Biochemist: The target is a HigA family antidote protein from Pseudomonadota: MDTHLHHPHPGAILREDVLPALGLTVTEAAAQLDVTRATLSRVLNGRAAVSPEMALRIEAWLGRDRGGDAGLWLRMQANFDRHAAELRLRDHPLRVMRAPEAVPA

The starting binder is a nanobody: QVQLQESGGGLVQPGGSLRLSCAASGSSVELILAGWYRQPPGKQREWVATITRSGDTFYADSVKGRFAISRDNAKNTVYLQMNDLKPEDTAVYYCNAITRYGISWGQGTQVTVSS

Here is the predicted structure of the unmutated complex.
């Protein structure tokens, strides 16, 4: 089952698309982003999320006018996480009760 | 390398619609991360919408629900359908794309929303 066909982890976009377009190695990109190579590698391989701090680093790195808007990268991460959770839960449906209506004081 | 050309801008009344196109020359080039940006008069360029290679779409809060980004891979073209236009949407609209050959920008198309 290929669970990533429609919603790739944003790290895969960086690894497969952004870094090659910029002509950068992982080591060079990590230096420019001011993170360790290990930190960046975990994101590129989908082992770590694009955190709010990492999203801000990408924004400073690429600029908002070159696809680096931090909000964009955070939305991509959230979209991936939601889809992954939906796939995990297809065989284990949630049985969440509807919240009660608020009671006036 | 890859050249982008916007079209479809113009003058429109509030509440109206426009459809912008961004055509990539250099056919067979995959548009990996494509988007629309705008520069209102006297302001900085701001992000509007993005479409990924897989077709996922993302929008700035100010346009969500009114604008729709789409792509036609056979034509290497990205579109921005703009509905319910407001005076605040007045700007030069730029398309941008990441490809395997680098990052490319179009020259911009003017959108003016005025009565």
């Amino acid at each position: 089952m290929d669970t990533h066909l429609h919603h790739p982890h944003p790290g895969a976009i960086l690894r497969e698309d952004v870094l090659p377009a910029l002509g950068l190695t992982v080591t060079e990109a990590a230096a420019q982003l001011d993170v360790t190579r290990a930190t960046l590698s975990r994101v590129l391989n989908g082992r770590a999320a694009v955190s709010p701090e990492m999203a801000l680093r990408i924004e400073a790195w690429l600029g908002r006018d070159r696809g680096g808007d931090a909000g964009l990268w955070l939305r991509m991460q959230a979209n991936f996480d939601r889809h992954a959770a939906e796939l995990r839960l297809r065989d284990h449906p949630l049985r969440v009760m509807r919240a009660p209506e608020a009671v006036p004081a | 390398q890859v050249q982008l050309q916007e079209s479809g801008g113009g003058l429109v009344q509030p509440g109206g619609s426009l459809r912008l196109s961004c055509a990539a020359s250099g056919s067979s080039v995959e548009l990996i991360l494509a988007g629309w940006y705008r520069q209102p008069p006297g302001k900085q360029r701001e992000w509007v919408a993005t479409i990924t290679r897989s077709g996922d779409t993302f929008y700035a809060d100010s346009v969500k629900g009114r604008f729709a980004i789409s792509r036609d891979n056979a034509k290497n073209t990205v579109y921005l359908q703009m509905n319910d236009l407001k005076p605040e949407d007045t700007a030069v609209y730029y398309c941008n794309a990441i490809t395997r050959y680098g990052i490319s920008w179009g020259q911009g198309t003017q959108v003016t929303v005025s009565s």

Which site are we looking at?

Structural biologist: A largely helical patch on the target. Helices supply Ile13, Glu16, Asp17, Val18, Ala21, Leu22, Leu62, Leu72, Arg75, Met76 and Asn79, while loops supply His6 to Pro8, Arg64 to Gly67, and Asp69. Numbering is sequential along each chain, with no antibody scheme. Every structure and binding effect here is computed, not measured. The starting nanobody, our first baseline, has no reliably predicted position on the target.

Biochemist: What does Ser54Tyr + Ile103Val do, in the binder's CDR2 and CDR3?

Structural biologist: Predicted affinity is essentially unchanged. With a ring added to one loop and a side chain shortened in the other, the binding mode stays uncertain, so the baseline stands.

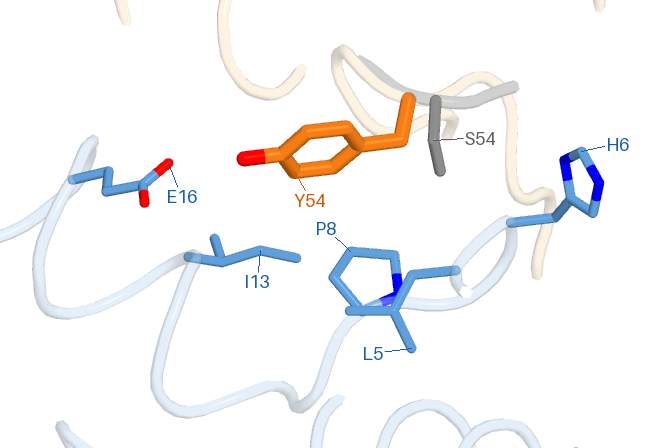
Ser54Tyr near target His6, Pro8 and Ile13, with the old side chain gray, the new one orange and target residues blue. Dashes in these pictures mark polar contacts in a single prediction; the description keeps to bonds found in a majority of the models.

Biochemist: And Asp56Leu + Asn96Ile, in the same two loops?

Structural biologist: Computed binding goes down. Both mutations replace polar groups with hydrocarbon, but neither design docks convincingly, so I can't trace the loss to a contact or to either mutation.

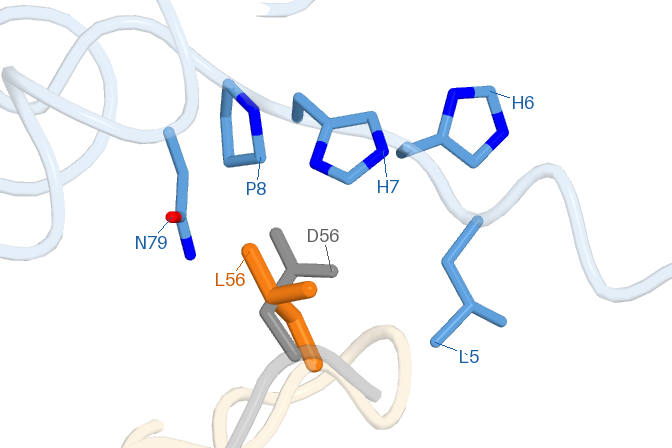
Asp56Leu with target His6, His7, Pro8 and Asn79.

Biochemist: What about Arg53Trp in CDR2?

Structural biologist: It scores below the baseline. A flexible, positive side chain becomes a bulky, neutral one. The charge may matter, though there is no dependable interface to show how.

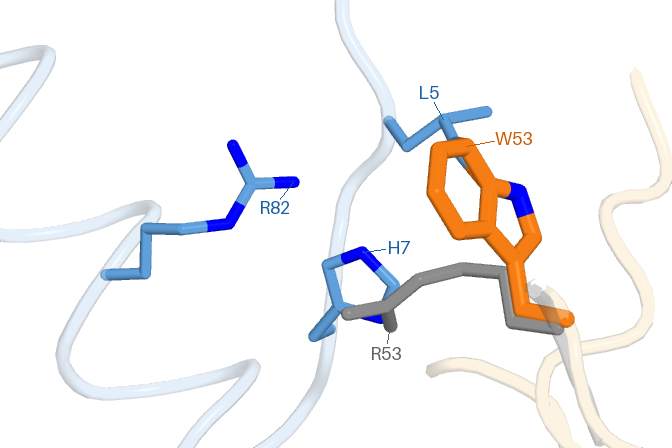
Arg53Trp with target Leu5, His7 and Arg82, the old binder laid onto the new pose.

Biochemist: How does Leu33Phe in CDR1 fare?

Structural biologist: The calculation disfavors it. The position stays hydrophobic and gains a rigid ring, but the nanobody's placement remains too uncertain to explain the drop.

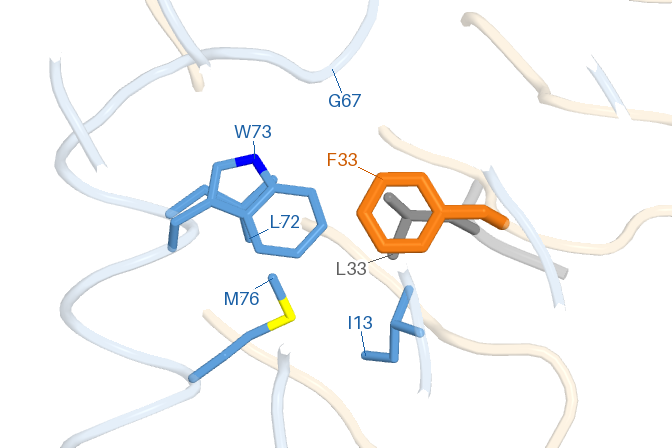
Leu33Phe with target Ile13, Leu72, Trp73 and Met76.

Biochemist: And Asn96Leu + Arg100Tyr, both in CDR3?

Structural biologist: Predicted affinity falls. The loop loses an amide and a positive charge, and again no trustworthy contacts emerge. We still keep the starting sequence.

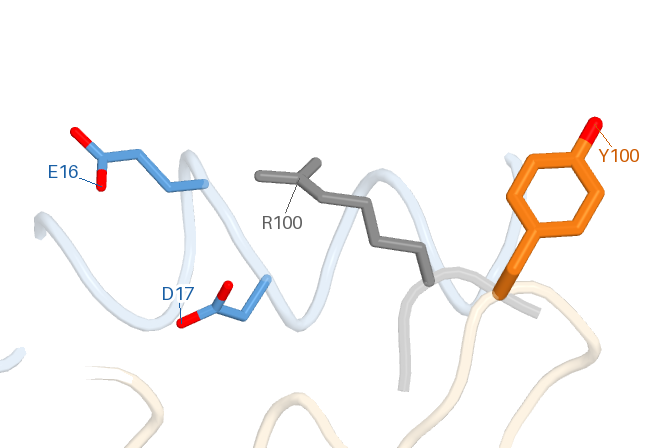
Arg100Tyr with target Glu16 and Asp17.

Biochemist: What happens with Ser54Phe + Ile103Trp?

Structural biologist: Computed binding goes up sharply, and a well-defined complex appears. The binder's Phe54 rests on target Pro8, and its Trp103 lies against target Arg66. Aromatic faces suit both proline rings and arginine side chains, although this mutant alone can't divide the credit. Both mutations enter the new baseline.

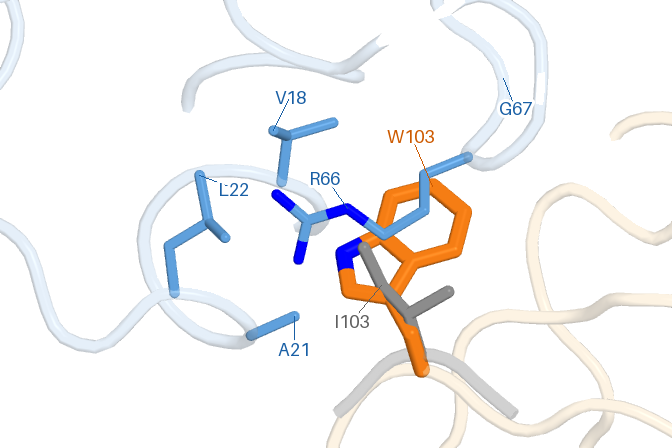
Ile103Trp with target Val18, Ala21, Leu22 and Arg66.

Biochemist: From there, what about Asp56Asn + Phe58Ile in CDR2?

Structural biologist: That scores below the new baseline. The binder's Asp56 lies against target His7, whereas Asn56 hydrogen-bonds to the backbone of His6 and touches Pro8. The binder's Phe58 spans target Leu72, Arg75, Met76 and Asn79, but Ile58 no longer reaches Asn79. Lost coverage may outweigh the new bond, or the missing charge may contribute.

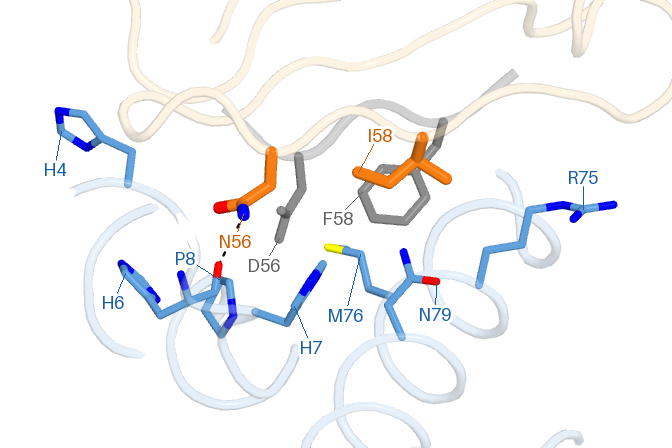
Phe58Ile + Asp56Asn with target His6, His7, Pro8, Arg75, Met76 and Asn79.

Biochemist: And Tyr59Thr, next along CDR2?

Structural biologist: Predicted affinity falls. Either side chain only grazes target Arg75, but the binder's framework Trp47 loses its packing against target Asp69 and Leu72. I infer that the tyrosine helps indirectly, by supporting the neighboring binding surface.

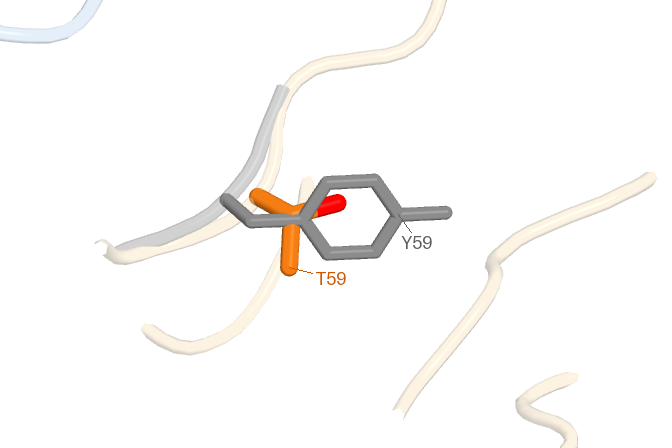
Tyr59Thr, with no target residue close enough to be drawn.

Biochemist: What does Phe58Leu do on its own?

Structural biologist: Computed binding goes down steeply. The ring's contacts with target Leu72, Arg75, Met76 and Asn79 give way to an uncertain binding mode. Leucine is hydrophobic too, so this stretch of helix probably wants the breadth and flatness of a ring.

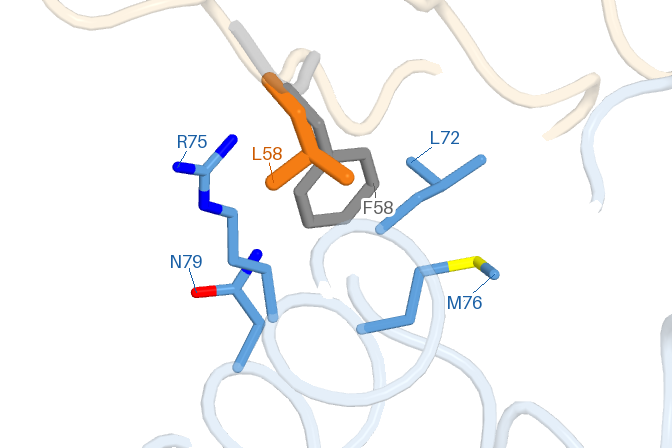
Phe58Leu with target Leu72, Arg75, Met76 and Asn79.

Biochemist: Suppose it comes with a CDR3 mutation, as Phe58Leu + Trp103Tyr?

Structural biologist: The calculation strongly disfavors the pair. Neither the helix packing nor the contact with target Arg66 can be assigned any longer. Phe58Leu is so costly alone that we learn little about tyrosine at 103, except that it offers no rescue.

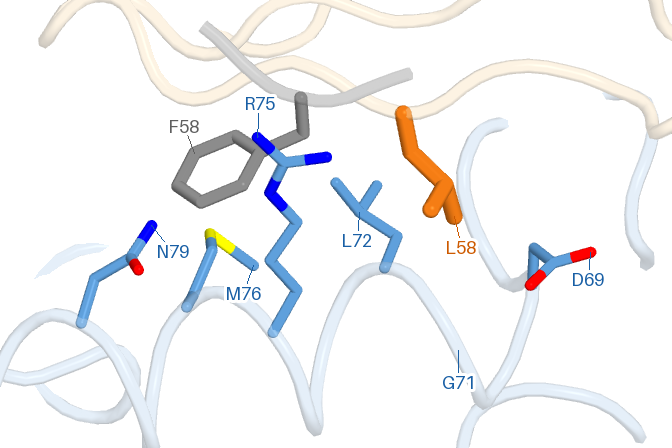
Phe58Leu with target Asp69, Leu72, Arg75, Met76 and Asn79.

Biochemist: And Asp56Tyr + Phe58Leu?

Structural biologist: It scores far below the baseline, with no settled arrangement at target His7 or along the helix. A ring at binder position 56 doesn't make up for the one removed at 58, and its own effect is masked.

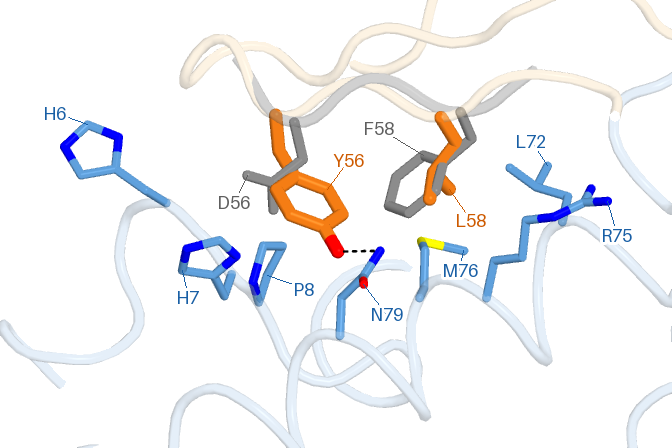
Asp56Tyr + Phe58Leu with target His6, His7, Pro8, Leu72, Arg75 and Asn79.

Biochemist: What about Trp103Gln?

Structural biologist: Predicted affinity falls sharply. The binder gives up the indole lying against target Arg66, and the complex becomes ill-defined. Glutamine is narrower and polar, so it presumably can't supply the same packing surface. This isolates the tryptophan as important to the baseline.

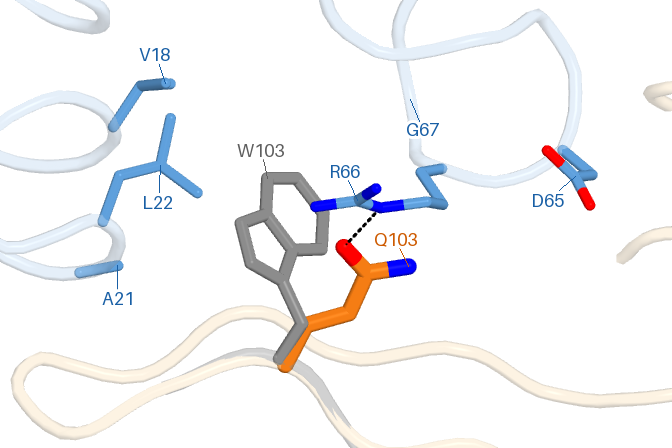
Trp103Gln with target Val18, Ala21, Leu22 and Arg66.

Biochemist: And Ile98Asn, also in CDR3?

Structural biologist: Computed binding goes down by a wide margin. The binder's Ile98 sits against target Val18, while with asparagine no reliable docking remains. An amide is likely a poor partner for valine, which offers no side-chain hydrogen bonds to replace those with water.

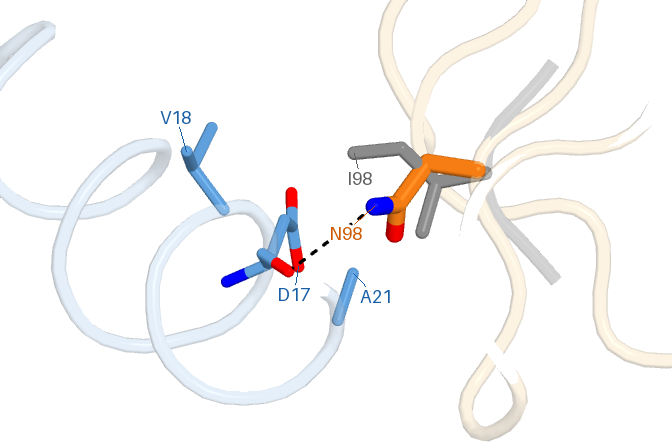
Ile98Asn with target Asp17, Val18 and Ala21.

Biochemist: How does Asp56Gly + Ile98Val compare?

Structural biologist: It is disfavored by the calculation, though the complex holds together. The binder's Gly56 only brushes target His6, where aspartate packs against His7. Its Val98 merely skims target Asp17 and Ala21, where isoleucine meets Val18. Both shorter residues seem to leave the interface looser, and either could be responsible.

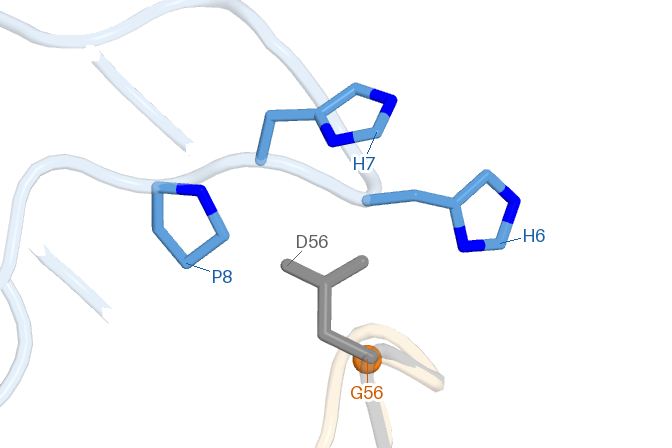
Asp56Gly with target His6, His7 and Pro8.

Biochemist: What does Asp56Trp do?

Structural biologist: Predicted affinity falls a long way. The contact with target His7 gives way to an unresolved binding mode. The indole may be too bulky beside that loop, or aspartate's polar group may be missed.

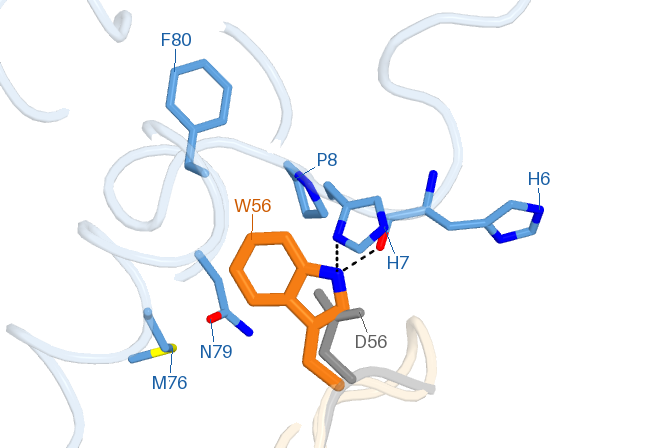
Asp56Trp with target His6, His7, Pro8, Met76, Asn79 and Phe80.

Biochemist: And Asp56Ser + Phe58Thr?

Structural biologist: This mutant scores far below the baseline. Small hydroxyl side chains replace the residues meeting target His7 and the Leu72 to Asn79 stretch, and the nanobody has no clear placement. That fits a need for a ring at 58, although serine may share the blame. The baseline is still Ser54Phe + Ile103Trp.

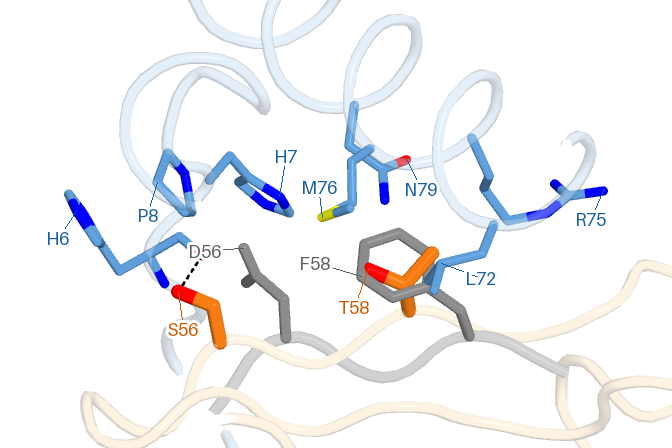
Phe58Thr + Asp56Ser with target His7, Pro8, Leu72, Arg75, Met76 and Asn79.

Biochemist: What about Val29Ser in CDR1?

Structural biologist: Computed binding goes up substantially. Neither side chain touches the target consistently, but the binder's Ile98 gains packing against target Ala21. Serine may let the loops settle differently, though the contacts don't really explain so large a gain. The mutation joins the baseline.

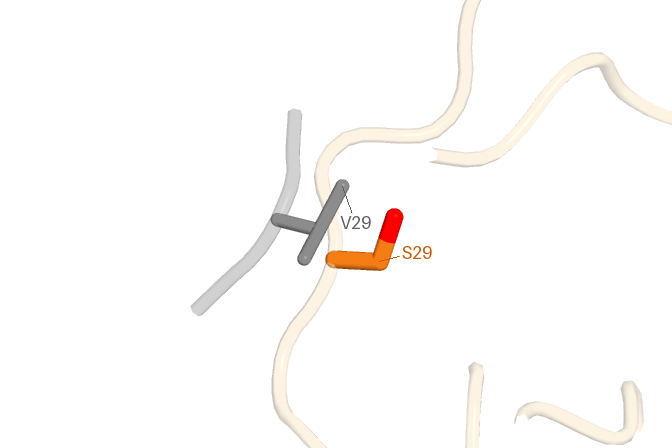
Val29Ser, with no target residue near enough to be drawn.

Biochemist: And Phe54Ser + Phe58Tyr on that background?

Structural biologist: Predicted affinity rises. The binder's Ser54, its original residue, keeps the contact with target Pro8 and adds a hydrogen bond to the backbone of His6. Its Tyr58 retains the packing on target Leu72, Arg75, Met76 and Asn79, and also hydrogen-bonds to Asn79. Elsewhere, binder Asn96 now meets target Arg66, and Trp103 reaches target Leu62. Both hydroxyls plausibly help, but I can't separate their effects. A ring at 54 appears dispensable here, and both mutations are kept.

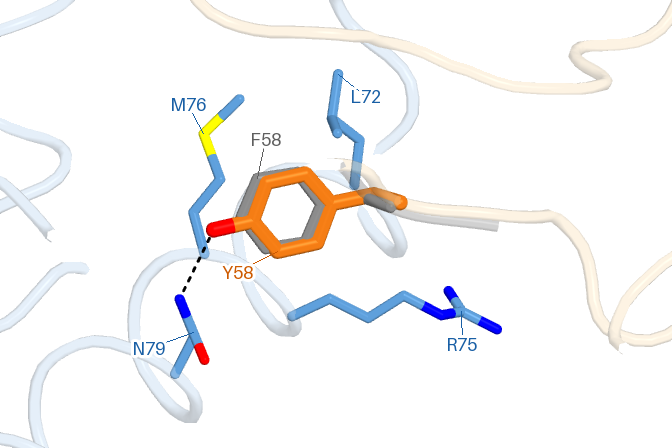
Phe58Tyr with target Leu72, Arg75, Met76 and Asn79.

Biochemist: Which design comes out best overall?

Structural biologist: That one, which differs from the start by Val29Ser + Phe58Tyr + Ile103Trp. It scores far above the starting nanobody, and its interface is predicted with confidence.

Its sequence is: QVQLQESGGGLVQPGGSLRLSCAASGSSSELILAGWYRQPPGKQREWVATITRSGDTYYADSVKGRFAISRDNAKNTVYLQMNDLKPEDTAVYYCNAITRYGWSWGQGTQVTVSS

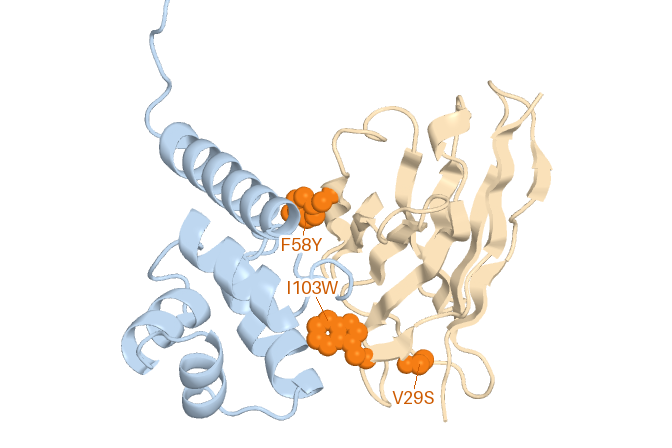
The whole final complex, with the target pale blue, the binder pale orange and side chains that differ from the start as orange spheres.

Biochemist: So what does this target want from a binder?

Structural biologist: The predictions favor two aromatic anchors. Binder Trp103 covers target Val18, Ala21, Leu22, Leu62 and Arg66, with the hydrophobic Ile98 alongside on target Asp17 and Ala21. Binder position 58 wants a ring across target Leu72, Arg75, Met76 and Asn79, and tyrosine there can also hydrogen-bond.

Around these, the favored design uses compact polar residues, Ser54 and Asp56, to hydrogen-bond with the target's His6 and His7. Binder Arg53 forms a salt bridge with target Asp17, and binder Asp61 another with target Arg75. The framework contributes too, with Tyr37 against target Arg64, Asp65 and Gly67, and Trp47 against Asp69, Leu72 and Arg75, though those two and Asp61 are untested by mutation. Binder Ser29 and Tyr59 are also favored, apparently for indirect reasons.

The predictions argue against losing the ring at 58, putting an amide at 98 or 103, placing tryptophan at 53 or 56 or phenylalanine at 33, and trimming Tyr59 to threonine. They favor broad side chains on the target's helical patches, with polar partners at the edges.